Antibody Fv variants against a Mop domain-containing protein

The target is a Mop domain-containing protein from Campylobacterales: MNRLKGTVTAISHSGELSLVDVACEGTSLSAFVLEAPEQAPFIRIGNDVWILFKETEVSIAKDFSGELSLRNRFESRITKIRTGELLTELTLDFNGTSIVSIISRRSSDRMGLKVGDQVTGLVKANEITLMEAG

The starting Fv, numbered sequentially along each chain, is: VH: QVELVQSGAEVKKPGESLKISCKGSGYSFTESTIGWVRQAPGKGLEWMGIIHPGDSYTRYSPSFQGQVTISADKSISTAYLQWSSLKASDTAMYYCATVDHHHLTLDYWGQGTLVTVSS VL: DIALTQPASVSGSPGQSITISCTGTSSDIGKNNFISWYQQHPGKAPKLMIYDVSKRPSGVSNRFSGSKSGNTASLTISGLQAEDEADYYCSSVGSNYLTTVFGGGTKLTVL

Modelled complex:
Amino acid sequence: MNRLKGTVTAISHSGELSLVDVACEGTSLSAFVLEAPEQAPFIRIGNDVWILFKETEVSIAKDFSGELSLRNRFESRITKIRTGELLTELTLDFNGTSIVSIISRRSSDRMGLKVGDQVTGLVKANEITLMEAG
Amino acid sequence: QVELVQSGAEVKKPGESLKISCKGSGYSFTESTIGWVRQAPGKGLEWMGIIHPGDSYTRYSPSFQGQVTISADKSISTAYLQWSSLKASDTAMYYCATVDHHHLTLDYWGQGTLVTVSS
Amino acid sequence: DIALTQPASVSGSPGQSITISCTGTSSDIGKNNFISWYQQHPGKAPKLMIYDVSKRPSGVSNRFSGSKSGNTASLTISGLQAEDEADYYCSSVGSNYLTTVFGGGTKLTVL
Repeated sequence: MNRLKGTVTAISHSGELSLVDVACEGTSLSAFVLEAPEQAPFIRIGNDVWILFKETEVSIAKDFSGELSLRNRFESRITKIRTGELLTELTLDFNGTSIVSIISRRSSDRMGLKVGDQVTGLVKANEITLMEAG
Repeated sequence: QVELVQSGAEVKKPGESLKISCKGSGYSFTESTIGWVRQAPGKGLEWMGIIHPGDSYTRYSPSFQGQVTISADKSISTAYLQWSSLKASDTAMYYCATVDHHHLTLDYWGQGTLVTVSS
Repeated sequence: DIALTQPASVSGSPGQSITISCTGTSSDIGKNNFISWYQQHPGKAPKLMIYDVSKRPSGVSNRFSGSKSGNTASLTISGLQAEDEADYYCSSVGSNYLTTVFGGGTKLTVL
């Protein structure tokens, strides 16, 4: 589980669905929250939150141009690669903070990923969980 | 389409109160943040603070904390900047601007309100 | 407090390229991607020219480009034109991400 600390900067409501913007490590992230405001009172502008997302939900783009619907983008450098039979674990340096991505070995081999590569980590807003911080 | 229209220029004396306005249209006023920026004559831009009208969250620059009041009236899509007692040093152009929540930029600016404080 | 340092003035001739620097701390510039640039003509409100270090809003000429290296952000204007004569401000955000900081501004003169 990736865990980053951020600050809530905006909240947009539509019924029970909220789109929450958080600033983290000099980058903006967005998360969907499907709960009533009274059930997540810690989600307020100015509050610190934990930003949680699974390593398996971090997609990798390298030298890509075009449009993507994934809203959370981590411009990063690969610092470590661990390859198993079916999976590759990538450690990314995102502005001084580590993020872990787990992709298929087939994908990492086809992409030619190596330590030192500049890549974009990608996470959909619905794959992020916000949790109270302190 | 997004538009911020500010109230007209003001000429005031030291010690007087003042409330200037910024009316927004073409976007969701309650889900956006409005920032205020001061520019003294011949000087640079100074960030004063923000308001998120939806929950009345405000944040002030340390330089302006306690010096001004930022508020909003959601029913008329209007943000306000208010002084209880003006000083000559408050003479400046005052801008309101929308804040982009994702890029934290000041995207759309009002035309400015010139406040002149002199005896 | 956090200060973004810009040169007071720069100048160039039509057709040349010029660069305006904006220097701050690691937290203001080096590790911060909320870096923007504003153009202000006399008597007018500022206009956003660059956001997220290097991105241009729709309608901004590709003659304007942004970058950063270490703790210095840069605005480069290529193919300088008379209408580029204006004041230019860099901007970043404070560590709480709810406080905006402007540089002191740079007057660009087109000779």

All structures and outcomes here are computed predictions, and none has been confirmed by experiment.

Q: Is VH E31N/D55E predicted to be affinity-enhancing, affinity-reducing or neutral?

A: Affinity-enhancing in the prediction, so it becomes the parent sequence. In CDR-H1, E31 only rests against target S12, while N31 also hydrogen bonds to S12 and the target H13 backbone. In CDR-H2, D55 grazes target I45, while the longer E55 packs against target I11 and I45 and hydrogen bonds to H13. VH H52 also gains a hydrogen bond to the target I11 backbone. Better-placed polar groups probably help, though neither replacement is tested alone.

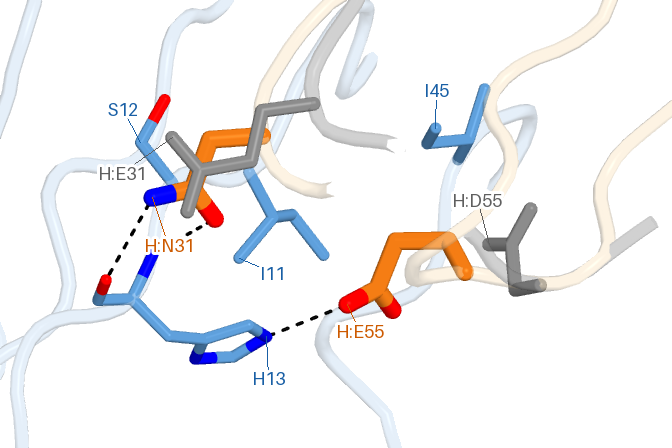
VH E31N/D55E is shown with old side chains in gray, new ones in orange, and target I11, S12, H13 and I45 in blue. Throughout, dashed lines are the polar contacts of just the one model drawn; the text counts only contacts that most of the models share.

Q: Does VH Y57P with VL N96D do anything to predicted binding?

A: Yes, it is predicted to weaken it, and the parent sequence stays. CDR-H2 position 57 still leans on target I45, and CDR-L3 position 96 still skims target T7, so the contacts offer no explanation. Proline may strain the backbone, or the new negative charge may be unwelcome.

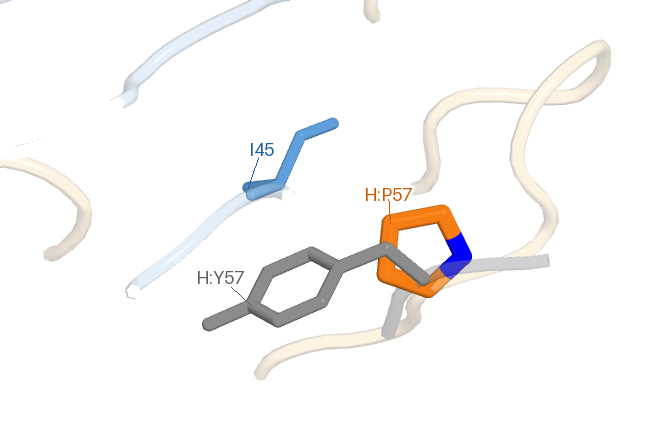
VH Y57P is shown beside target I45.

Q: What is the predicted effect of VH N31Q on complex formation?

A: Complex formation is predicted to be essentially unaffected, and N31 is retained. Glutamine gives up the hydrogen bond from its own backbone to target S12, but still touches S12 and bonds to the target H13 backbone. The longer amide seems to do much the same job.

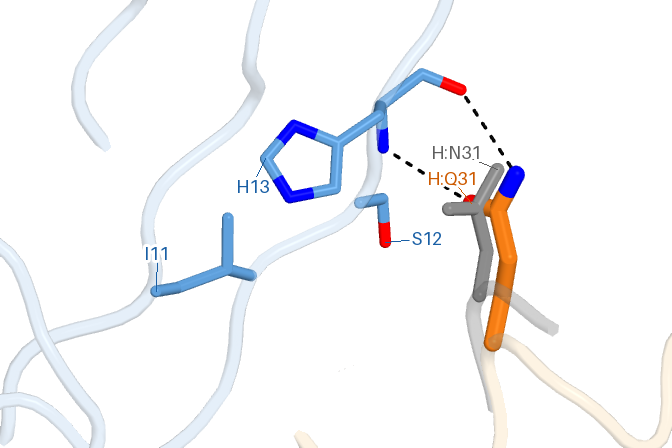
VH N31Q is shown with target I11, S12 and H13.

Q: Consider VH T105A with VL D28N. Does it raise, lower or preserve modelled binding?

A: It raises modelled binding, and both replacements join the parent sequence. Neither position, in CDR-H3 and CDR-L1 respectively, touches the target consistently before or after. Elsewhere, VH H102 gains contact with target L29 and a hydrogen bond to target S30, and VL Y97 settles against target G26. Trimming a side chain or removing a charge may let the loops sit differently.

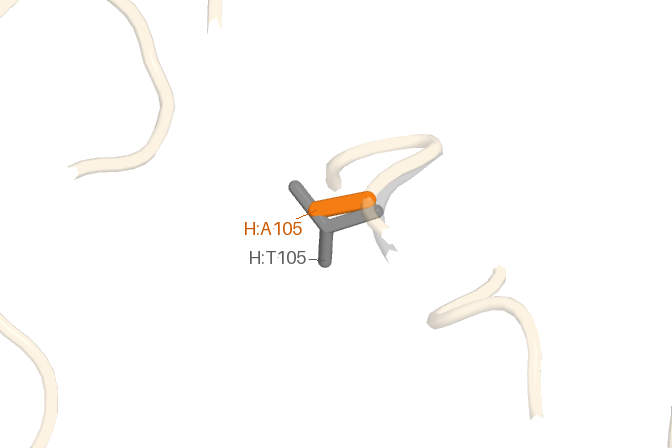
VH T105A is shown, with no target residue close enough to draw.

Q: Does the prediction class VH L104T as affinity-enhancing, affinity-reducing or neutral?

A: It is predicted to be neutral, so L104 stays. This CDR-H3 leucine only brushes target T9, and the smaller, more polar threonine has no lasting contact. Apparently there is little hydrophobic packing here to lose.

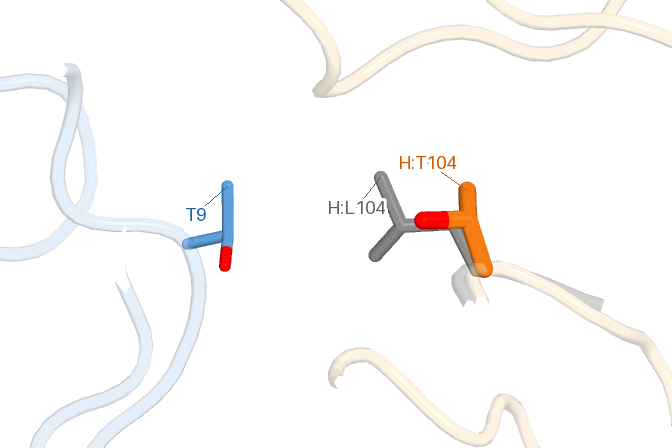
VH L104T is shown near target T9.

Q: Does VH N31H with VL Y97V change expected binding at all?

A: Not really, it is predicted to be neutral and is not adopted. Like asparagine, VH H31 meets target S12 and hydrogen bonds to the target H13 backbone. In CDR-L3, valine keeps tyrosine's contact with target A23, loses its packing and hydrogen bond at target G26, and picks up target T7. VH H52 also loses its hydrogen bond. These changes may be minor or may offset each other.

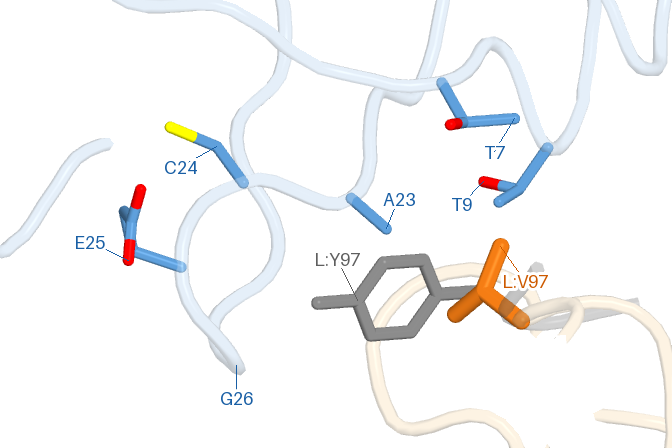
VL Y97V is shown with target T7, T9, A23 and G26.

Q: How should VH H101Y with VL N33L affect complex formation?

A: Complex formation is predicted to be disfavoured, so the pair is dropped. In CDR-H3, H101 lies against target A10 and D21, while tyrosine keeps only D21. In CDR-L1, leucine retains N33's backbone hydrogen bond with target G26 and adds packing there. The larger ring may fit poorly, or a greasy side chain may not suit the target loop's polar backbone.

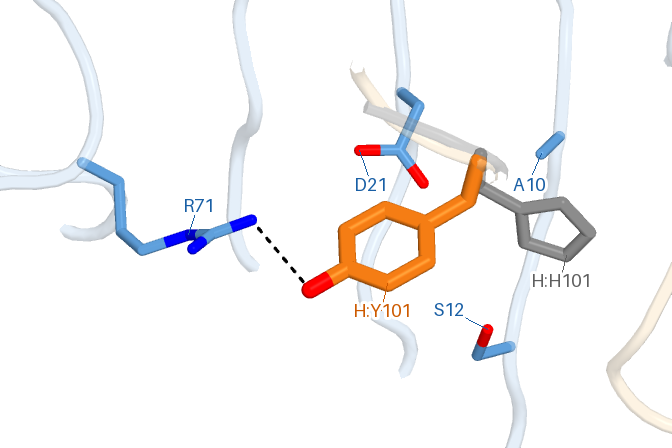
VH H101Y is shown with target A10, S12, D21 and R71.

Q: Take VL K31Y. Is it expected to raise, lower or preserve binding?

A: It lowers predicted binding, and K31 remains. This CDR-L1 lysine sits at the fringe of target E25, G26 and N95. Tyrosine only skims E25 and G26, although VL N32 gains contact with target G26. One plausible cost is the loss of a positive charge near the acidic E25.

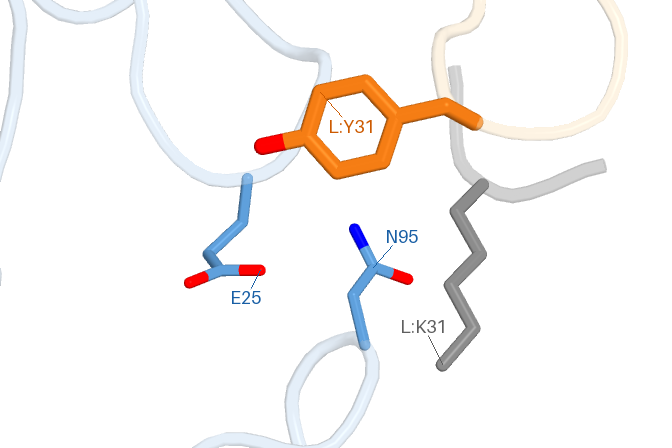
VL K31Y is shown near target E25 and N95.

Q: Is VL N33V/L98I affinity-enhancing, affinity-reducing or neutral in the model?

A: It is modelled as affinity-reducing, leaving the parent sequence in place. V33 keeps the backbone hydrogen bond with target G26 and packs against target G26 and T27. In CDR-L3, L98 spans target T9 and I45, whereas isoleucine reaches only T9. VH H102 loses its bond to target S30. Both new side chains branch close to the backbone, which may fit either loop less well.

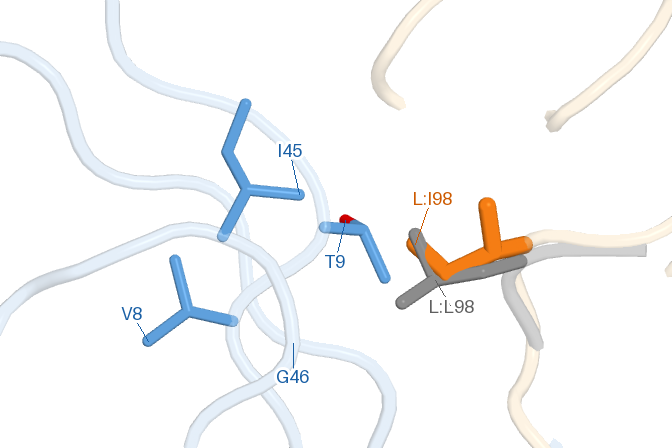
VL L98I is shown with target V8, T9, I45 and G46.

Q: Does VH N31Y make any difference to computed binding?

A: Yes, computed binding weakens, so N31 is kept. Tyrosine preserves the contacts with target S12 and H13, including the hydrogen bond to the H13 backbone. Farther away, VH H52 gains target A10, but VH H102 lets go of target L29 and S30. The bulky ring may shift how the Fv sits, though its own contacts do not explain the result.

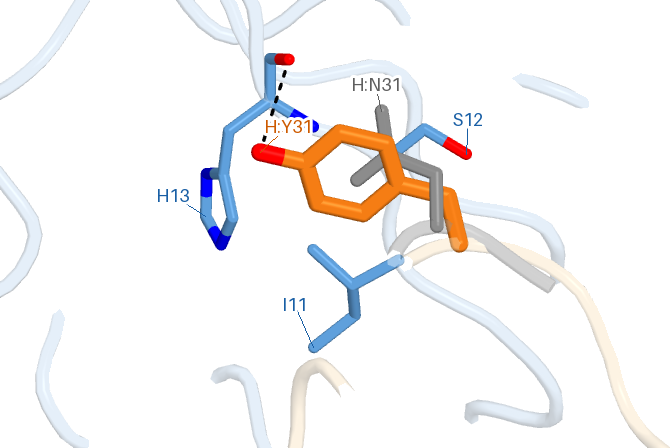
VH N31Y is shown with target I11, S12 and H13.

Q: What does VH Y57L with VL F34E mean for complex formation?

A: Complex formation is predicted to be strongly disfavoured, and the pair is discarded. In the parent sequence, VH Y57 touches target I45, and VL F34 in CDR-L1 covers target A23, G26, T27 and S28. The variant cannot be placed reliably on the target, so its contacts are unknown. Putting a carboxylate against that uncharged patch is a likely penalty, but Y57L may contribute.

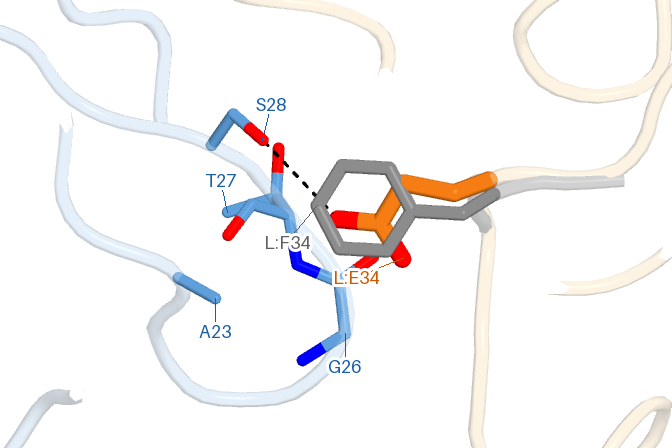
VL F34E is shown with target A23, G26, T27 and S28.

Q: Consider VL Y97T. Does it raise, lower or preserve predicted binding?

A: It roughly preserves predicted binding, and Y97 stays. Tyrosine packs against target A23 and G26 and hydrogen bonds to the G26 backbone, while threonine makes no stable contact. VL L98 also slips away from target I45. A side chain can look well connected and yet apparently contribute little.

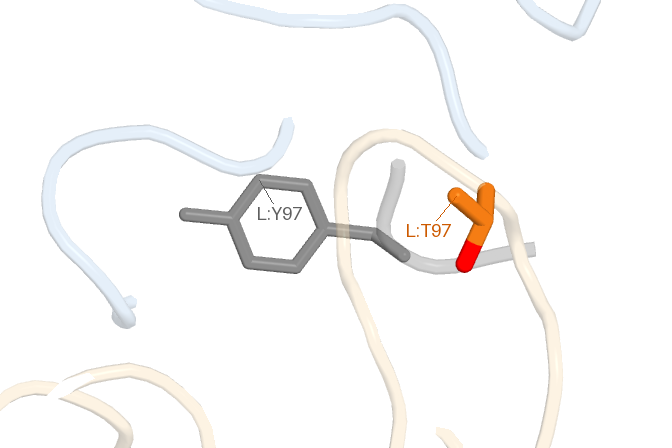
VL Y97T is shown with the old binder laid onto the new pose and no target residue near enough to draw.

Q: How is VH N31E/E55D classed by prediction: affinity-enhancing, affinity-reducing or neutral?

A: It is predicted to be affinity-reducing and is not carried forward. This reverses the first step. E31 still touches target S12 and bonds to the target H13 backbone, but the shorter D55 loses target I11 and the H13 hydrogen bond, and hardly reaches I45. VH H52 and H102 lose hydrogen bonds too. The contacts suggest that reach at VH 55 matters, although the two positions again change together.

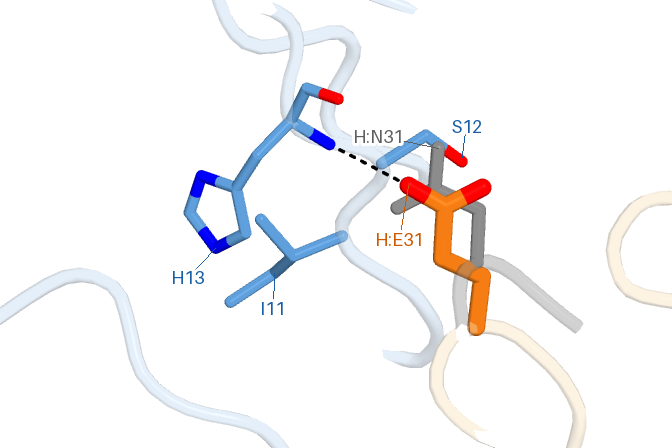
VH N31E is shown with target I11, S12 and H13.

Q: Does VH H52F with VL Y97F do anything to modelled binding?

A: Not really, the prediction is neutral and the parent sequence stands. In CDR-H2, F52 cannot make histidine's hydrogen bond to the target I11 backbone, but keeps target I45 and adds T9 and A10. VL F97 trades target G26 for T7 and T9 while keeping A23. Extra packing may make up for the lost polar contacts, as may new hydrogen bonds from VH H101 to target S12 and VH H102 to target D21.

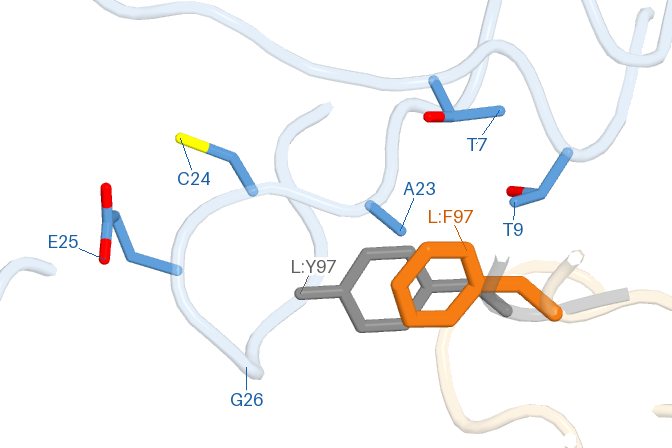
VL Y97F is shown with target T7, T9, A23 and G26.

Q: What outcome is predicted for complex formation with VH Y57F?

A: Complex formation is predicted to stay about the same, so Y57 remains. Either ring rests on target I45, which suggests that this hydrophobic contact has no need for the tyrosine hydroxyl.

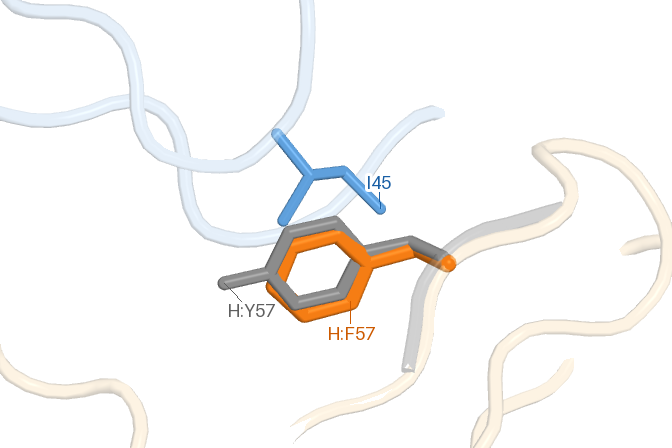
VH Y57F is shown beside target I45.

Q: Take VH H103S. Does it raise, lower or preserve expected binding?

A: It raises expected binding and enters the parent sequence. Neither residue at this CDR-H3 position holds a steady contact with the target. VL N33 gains a hydrogen bond to the target G26 backbone, while VH N31, H101 and H102 shed packing against target H13, D21 and L29, respectively. The benefit is presumably indirect, perhaps because a small side chain lets the loop settle more easily.

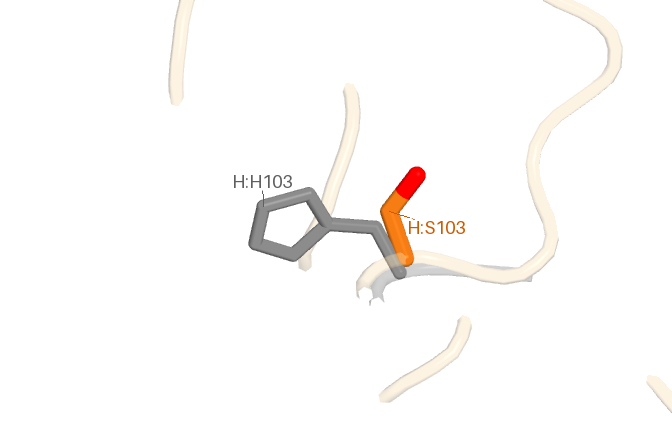
VH H103S is shown, with no target residue within drawing range.

Q: Is VH L104F with VL L98T predicted to be affinity-enhancing, affinity-reducing or neutral?

A: Strongly affinity-reducing in the prediction, so neither replacement is kept. VH F104 presses against target T9, which leucine only grazed. VL T98, however, loses leucine's hold on target T9 and I45, and VL N33 loses its hydrogen bond to target T27. The missing hydrophobic packing at VL 98 is a plausible cause, though crowding by the new ring cannot be excluded.

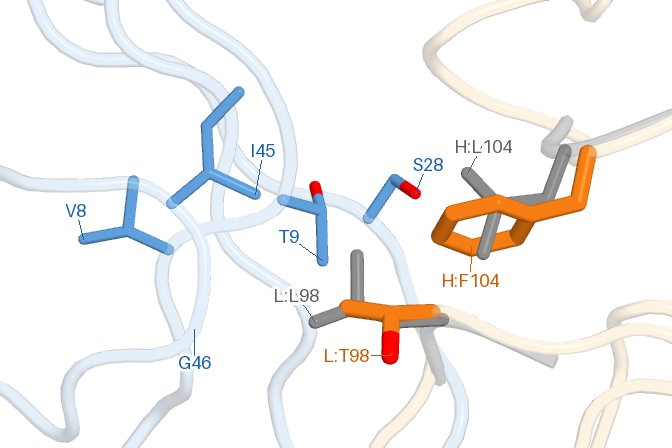
VL L98T and VH L104F are shown with target V8, T9, S28, I45 and G46.

The best design of the series carries VH E31N/D55E/H103S/T105A and VL D28N. It ranks far above the start in predicted binding, and its interface is modelled with confidence.

Its sequence is: VH: QVELVQSGAEVKKPGESLKISCKGSGYSFTNSTIGWVRQAPGKGLEWMGIIHPGESYTRYSPSFQGQVTISADKSISTAYLQWSSLKASDTAMYYCATVDHHSLALDYWGQGTLVTVSS VL: DIALTQPASVSGSPGQSITISCTGTSSNIGKNNFISWYQQHPGKAPKLMIYDVSKRPSGVSNRFSGSKSGNTASLTISGLQAEDEADYYCSSVGSNYLTTVFGGGTKLTVL

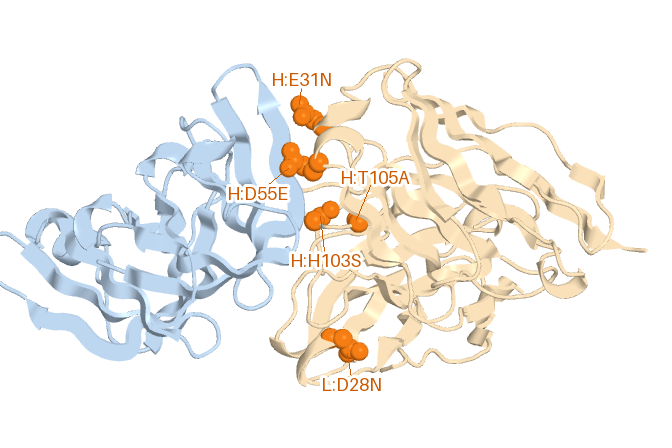
The whole final complex is shown with the target in pale blue, the binder in pale orange, and side chains that differ from the start as orange spheres.

On the VH side, the predictions favour a binder that combines hydrogen bonds along target I11 to H13 with packing around target I45. That means a modest polar side chain such as asparagine or glutamine at VH 31, paired with glutamate at VH 55, and rings at VH 52 and 57, where phenylalanine appears acceptable. Histidines at VH 101 and 102 meet target A10 and S28.

On the VL side, the favoured arrangement has phenylalanine at 34 over target A23 and G26 to S28, asparagine at 33 bonding to target G26 and T27, and leucine at 98 across target T9 and I45. VL 97 is permissive, and VH 104 accepts threonine. Away from direct contact, serine is preferred at VH 103, as is alanine at VH 105 together with asparagine at VL 28.

The predictions argue against tyrosine at either VH 31 or VL 31. With less certainty, because these replacements come in pairs, they also discourage a charge at VL 34, beta-branched residues at VL 98, aliphatic residues at VL 33, proline or leucine at VH 57, aspartate at VL 96, and large aromatics at VH 101 or 104.